A glutamate just beyond a run of three isoleucines marks this site on cyanophycinase from the Microgenomates group, in a sequence that may be only one domain of the enzyme. The structures and changes in binding described here all came from computation, not experiment.

Target: MNADIIIGESSGAMIVGEFRPTYQNNKTIVTKGLGILKDTIIEAHYTQRDNHQALRDEMKMSGVEYGIGIDNNTGIIIDTKTYPKKYDVVGSGLVELIKKS

Starting minibinder (87 residues): QILLFKGNDDPDKKGGKEYELIGELEFASLDDAIEFFEKRVKRLEKKGTKAAKERVKLLKEILKRLKKPGVPVYFVFALSDEEEEEN

Structure prediction before any mutation:
Amino acid sequence: MNADIIIGESSGAMIVGEFRPTYQNNKTIVTKGLGILKDTIIEAHYTQRDNHQALRDEMKMSGVEYGIGIDNNTGIIIDTKTYPKKYDVVGSGLVELIKKS
Amino acid sequence: QILLFKGNDDPDKKGGKEYELIGELEFASLDDAIEFFEKRVKRLEKKGTKAAKERVKLLKEILKRLKKPGVPVYFVFALSDEEEEEN
Repeated sequence: MNADIIIGESSGAMIVGEFRPTYQNNKTIVTKGLGILKDTIIEAHYTQRDNHQALRDEMKMSGVEYGIGIDNNTGIIIDTKTYPKKYDVVGSGLVELIKKS
Repeated sequence: QILLFKGNDDPDKKGGKEYELIGELEFASLDDAIEFFEKRVKRLEKKGTKAAKERVKLLKEILKRLKKPGVPVYFVFALSDEEEEEN
């Protein structure tokens, strides 16, 4: 059986969500991602560049239910059939999954 | 279908350049994707820098997962990497 597998690296990881952050005219905006992870926006370099507030701002701008922050040298492994209830974290850092409040 | 999306990680998102995709690669099979990453592991092990060694650990965890039977239809690996400074 063929498996559909998406691997996103660095800012390629951020395109996997329904919306993605981009930087335009000296500020962050949100644009459409691939939509593989519905209701989701993803932020890389989460701890190392202190992107905690940025992720929350992007969630607000896009209206998504979920935000994912991913530390350097870290990954999240997701089966889209069980996301967001199940996922695995690999690598040396943290993944933070945030639900809209 | 097995796709890899590589991004251009601008190191300063708050004052840096716009994020861009720099590559999209499609693999004909899971075995081809595994081989691609195994070759990258070998290159990084030869390089042997501290950053390369950390990347190898991460890639080996991903490879372990790709080799498990029953990989689901949509399986997402989202990696945040540290930008290498040298060339």

The binder's first and third strands paired with the target strand running from Ile5 to Glu9, while its second helix lay against target Asn73, Thr74 and Val90. A script chose the swaps, all in the binder, and each design was built on and compared with the best design so far.

The first design carried Q1Y/F5Q/E18D/R40H. Binder Gln1 had bonded through its backbone to target Asp4 and Ile5, Phe5 had nestled against target Ile6, Gly12, Ile15 and Leu34, Glu18 had grazed target Tyr23, and Arg40 had formed a salt bridge with target Glu9. Predicted affinity fell. Binder Gln5 kept the strand pairing but lost both isoleucines, and His40 made no lasting contact. A polar amide probably suited that greasy pocket poorly, although no swap was isolated.

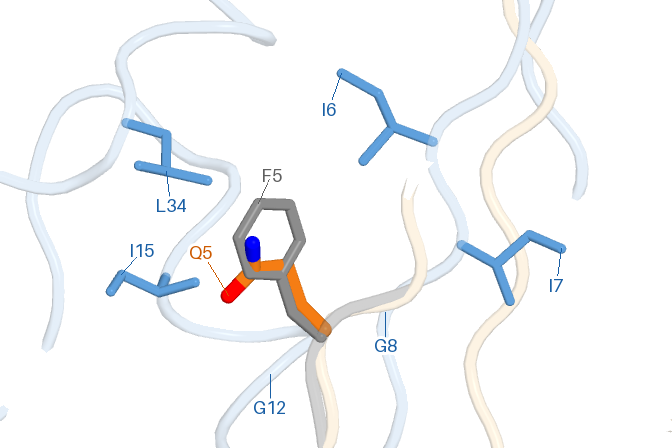
F5Q beside target Ile6, Gly12, Ile15 and Leu34, with the old side chain gray, the new one orange and target residues blue. These views use one predicted model apiece and draw its polar contacts as dashes; only those that persist from model to model count as bonds in the text.

L58F enlarged a residue on the binder's second helix that rested on target Asn73, Thr74 and Val90. The modelled interface was essentially unchanged, and the swap was not kept. The ring also reached target Gly75 and Gly91, but binder Glu61 and Leu66 lost packing, perhaps cancelling the gain.

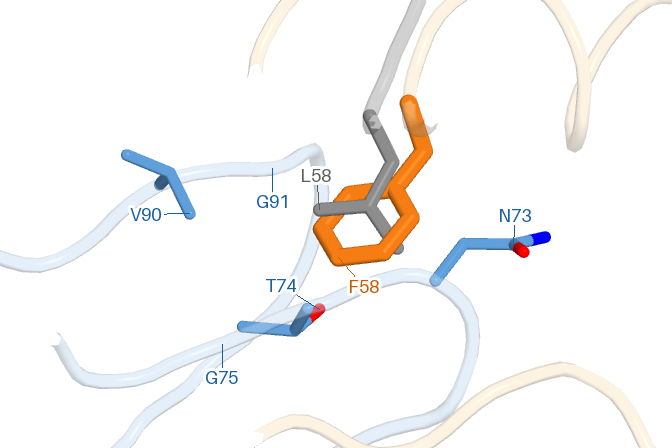
L58F with target Asn73, Thr74, Gly75, Val90 and Gly91.

E18V replaced the binder loop glutamate that only brushed target Tyr23. Predicted affinity fell sharply, and the binder could no longer be placed reliably. So slight a contact did not explain this; a β-branched residue may have disturbed the loop's shape.

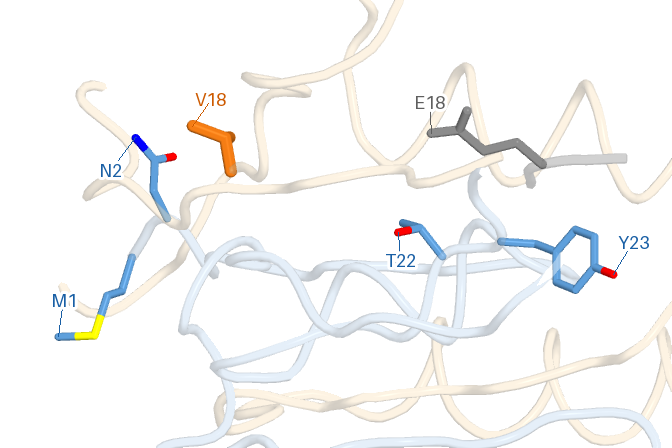
E18V, overlaid on the earlier pose, near target Thr22 and Tyr23.

L58R put a charge on the helix leucine facing target Asn73, Thr74 and Val90. The modelled interface deteriorated severely, leaving no trustworthy binding arrangement. Since phenylalanine had been tolerated, partly burying a charge was a likelier problem than bulk.

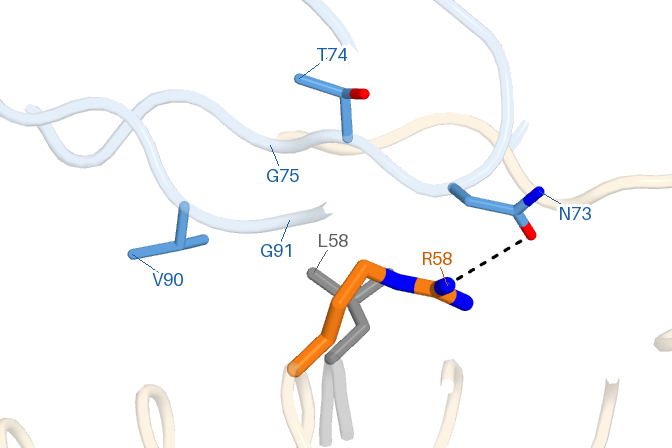
L58R among target Asn73, Thr74 and Val90.

Next came L4F/N8M/E54Q/L66A. Binder Leu4 and Leu66 had touched target Ile7 and Ile5, respectively, while Asn8 (through its backbone) and Glu54 had hydrogen-bonded to target Ser11 and Asn73. Predicted affinity dropped. Binder Phe4 added target Glu9 and Gln54 kept its bond, but Ala66 fell short of the target, Met8 lost its bond, and neighboring Asp9 let go of target Ser10. These losses plausibly outweighed the added packing.

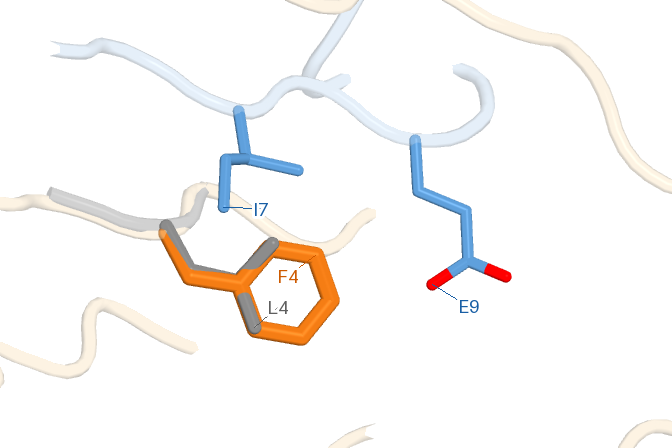
L4F next to target Ile7 and Glu9.

In Y19K/R55Q/L79F/E82D, binder Tyr19 had lain on target Ser11 and Met14, Arg55 and Leu79 had met target Glu9 by salt bridge and packing, and Glu82 had no stable partner. Predicted affinity held level, so the starting design stayed. Binder Lys19 formed salt bridges with target Glu43 and Glu58, and Phe79 still covered Glu9, but Gln55 gave up its bridge. Gains and losses may have balanced.

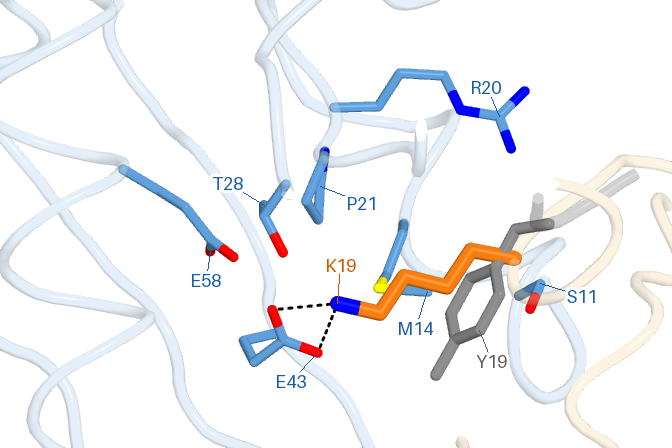
Y19K with target Met14, Arg20, Pro21, Glu43 and Glu58.

I2M/N8Q/G16E/Y19W altered binder Ile2, which touched target Ile5; Asn8 and Tyr19, both at target Ser11; and Gly16, which skimmed target Tyr23. The modelled interface deteriorated. Binder Met2 added target Ile7 and Gln8 retained its backbone bond, but Trp19 lost steady contact. Displacement of that ring, or a stiffer loop without glycine, could have been responsible.

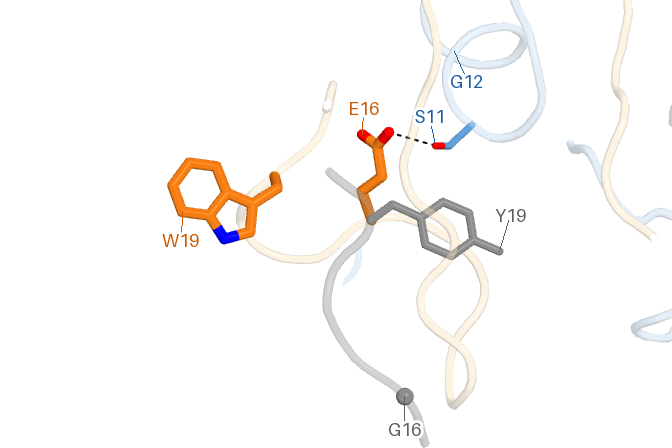
Y19W and G16E near target Ser11 and Gly12, with the old binder overlaid on the new pose.

V76L lengthened a side chain on the binder's third strand that touched target Val16. The modelled interface improved, making this the best design so far. Leucine reached target Ala13 and Ile76 as well as Val16, and its backbone paired with that isoleucine. The longer side chain probably filled the hydrophobic hollow more completely.

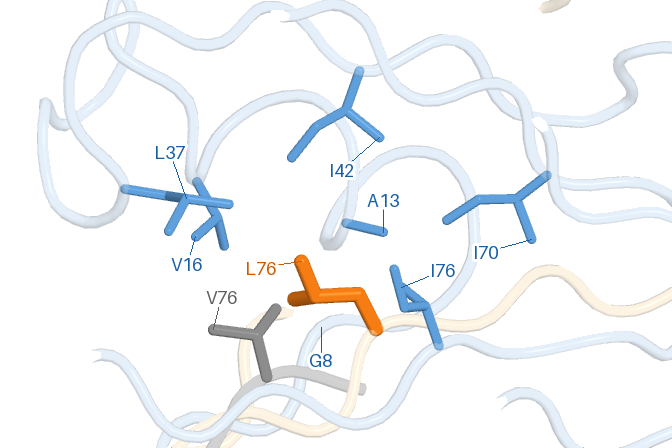
V76L among target Ala13, Val16, Ile42, Ile70 and Ile76, with the old binder overlaid on the new pose.

L4I/F5L/E54K/L76V changed binder Leu4 on target Ile7, Phe5 in its pocket, Glu54, now barely reaching target Asn73, and the new Leu76 in its hollow. Predicted affinity fell steeply. Binder Ile4 and Lys54 touched target Ile7 and Asn73, but Leu5 lost target Gly12, Leu34 and Ile36, and Val76 no longer packed against target Ile76. Underfilling both cavities was the likely cost.

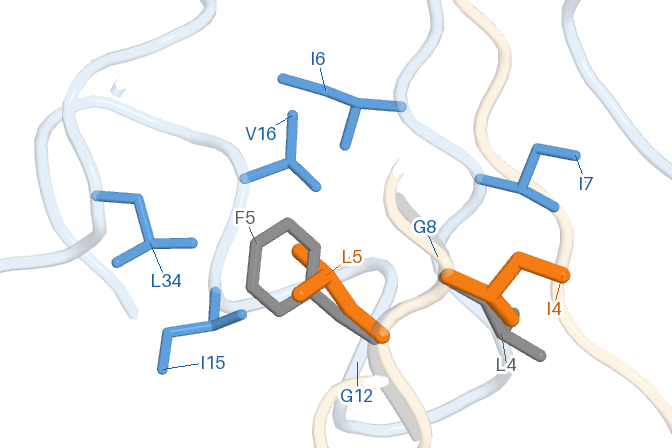
F5L and L4I with target Ile6, Ile7, Gly12, Ile15 and Leu34.

V73I modified a binder strand residue whose backbone paired with target Ile6. The modelled interface neither improved nor deteriorated appreciably, and valine was retained. Isoleucine also paired with target Asp4, but its contacts remained backbone ones, suggesting that the extra carbon had little to do.

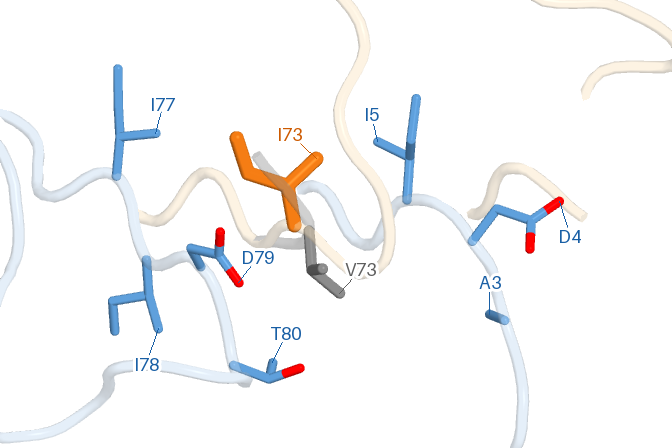
V73I near target Asp4, Ile5, Ile78 and Thr80.

L4T/V73L/Y74F/L76A involved binder Leu4 on target Ile7, Val73 paired with target Ile6, Tyr74 against target Ile6, Ile36, Leu37 and Thr80, and Leu76 in its hollow. Predicted affinity declined. Binder Thr4 kept its contact, Leu73 gained packing and Phe74 exchanged some partners, whereas Ala76 held only its backbone pairing. The emptied hollow was the most plausible cause.

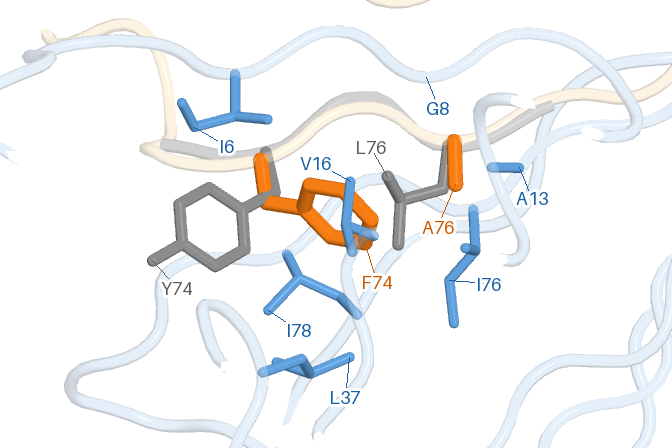
Y74F and L76A with target Ile6, Ala13, Val16, Leu37, Ile76 and Ile78.

E61K/F75A/L76V/L79P replaced binder Glu61 at target Val90 and Gly91, Phe75 across target Ile5, Ile7 and Ile77, Leu76 in its hollow, and Leu79 at target Glu9 and Ser10. A large deterioration of the modelled interface followed. Binder Lys61 still touched Val90, but Ala75, Val76 and Pro79 scarcely met the target, and their backbone bonds to it vanished. Smaller side chains and a proline, which cannot donate a backbone hydrogen bond, probably loosened the third strand together.

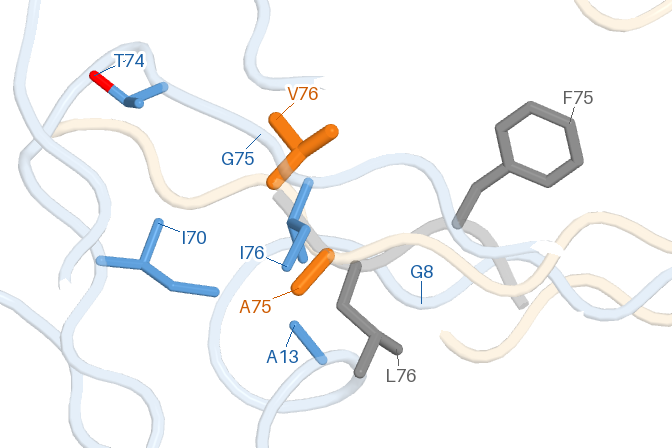
L76V and F75A near target Gly8, Ala13, Gly75 and Ile76, with the old binder overlaid on the new pose.

R40M/E61L/F75L/S80N changed binder Arg40, bridged to target Glu9; Glu61 on target Val90; Phe75 on target Ile5, Ile7 and Ile77; and Ser80 at target Asn72 and Asn73. Predicted affinity rose, and all these swaps were carried forward. Binder Met40 had no steady contact, but Lys6 now bridged to Glu9. Binder Leu75 kept its strand pairing and its packing on Ile7 and Ile77, Asn80 lay against both asparagines, and Leu61 offered Val90 a nonpolar partner. That closer chemical match may have helped, though the credit could not be divided.

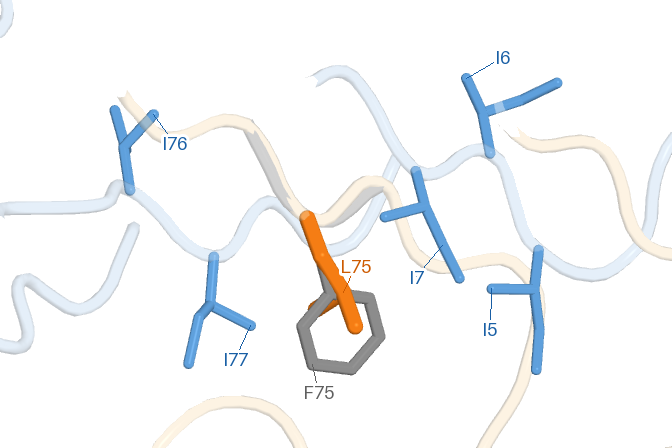
F75L against target Ile5, Ile7 and Ile77.

In I2Q/F37L/V71A/L75E, binder Ile2 had touched target Ile5, Phe37 and Leu75 had both packed against target Ile7, and Val71 had just reached target Asp4. Predicted affinity plunged, and no dependable complex emerged. Introducing an amide and a carboxylate along the isoleucine run probably spoiled its hydrophobic covering.

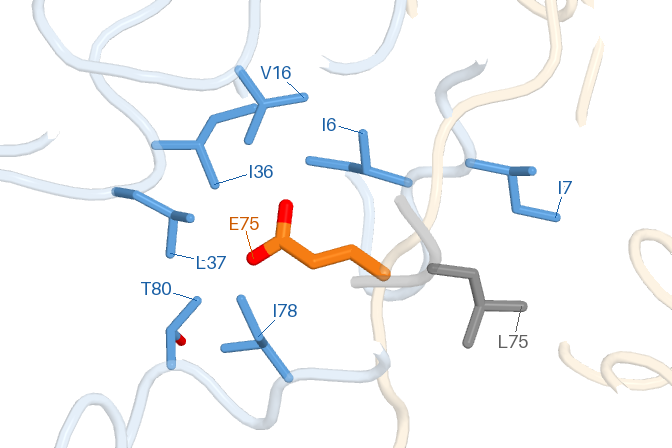
L75E with target Ile6, Ile7, Val16 and Ile78.

E26Y lay on the binder's second strand, where the glutamate had no persistent target contact. The modelled interface deteriorated. Tyrosine made no lasting contact either, so the interface offered no explanation; an effect on the binder's own fold was possible.

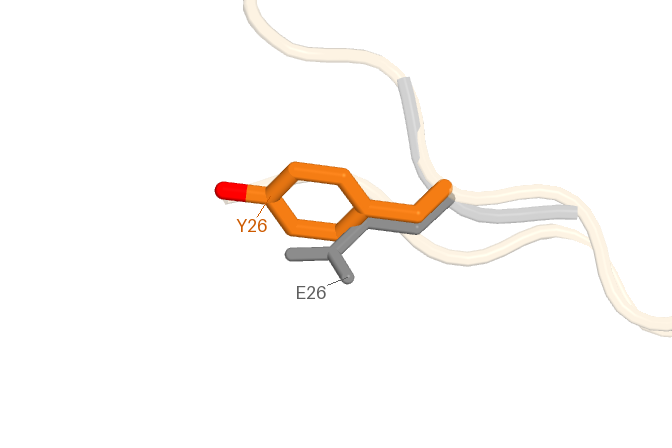
E26Y, with no target residue near enough to be drawn.

F5A/E54K/L75A/L76V shortened binder Phe5 in its pocket, Leu75 on target Ile7 and Ile77, and Leu76 in its hollow, and reversed the charge of Glu54, hydrogen-bonded to target Asn73. Predicted affinity fell a long way, with no credible placement of the binder. Trimming so much central packing at once was the probable reason.

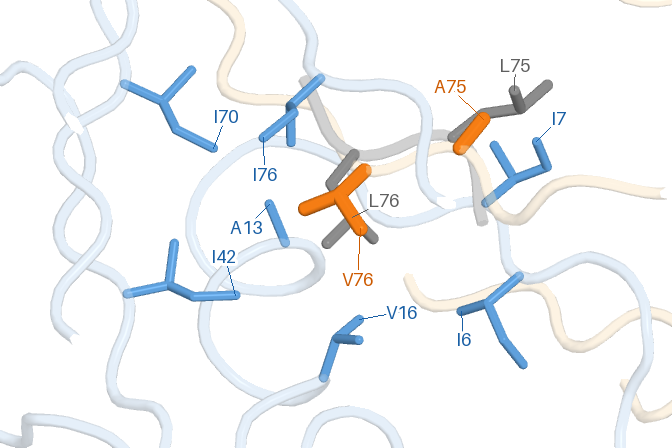
L76V and L75A near target Ile6, Ile7, Ala13, Val16 and Ile76.

The best design overall therefore carried R40M/E61L/F75L/V76L/S80N. Its modelled interface was confidently placed and greatly improved over the start.

Final minibinder: QILLFKGNDDPDKKGGKEYELIGELEFASLDDAIEFFEKMVKRLEKKGTKAAKERVKLLKLILKRLKKPGVPVYLLFALNDEEEEEN

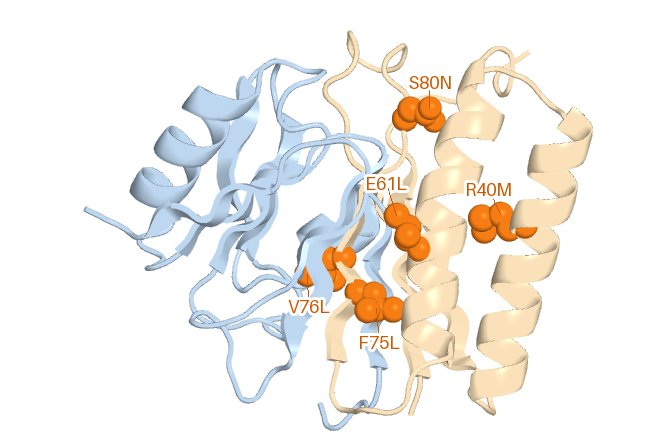
The final complex, with the target pale blue, the binder pale orange and side chains that differ from the start as orange spheres.

The predictions favored a binder that paired its first and third strands with the target's Ile5–Glu9 segment and covered the surrounding nonpolar surface. The clearest preference was for leucine over valine at binder position 76, facing target Ala13, Val16 and Ile76. Evidence from combined swaps also favored phenylalanine at binder position 5, by target Ile6 and Leu34, and a sizeable hydrophobic residue at 75, over target Ile7 and Ile77. Near target Val90, leucine or phenylalanine suited binder position 58, and the best design had leucine at 61. Target Glu9 kept a positively charged partner in that design, but it did not have to be binder Arg40.

The predictions disfavored arginine at binder position 58, along with combinations that shrank the central hydrophobic side chains, made them polar or put proline at 79. They also disfavored valine at binder position 18 and tyrosine at 26, so a residue with little target contact was not necessarily free to change.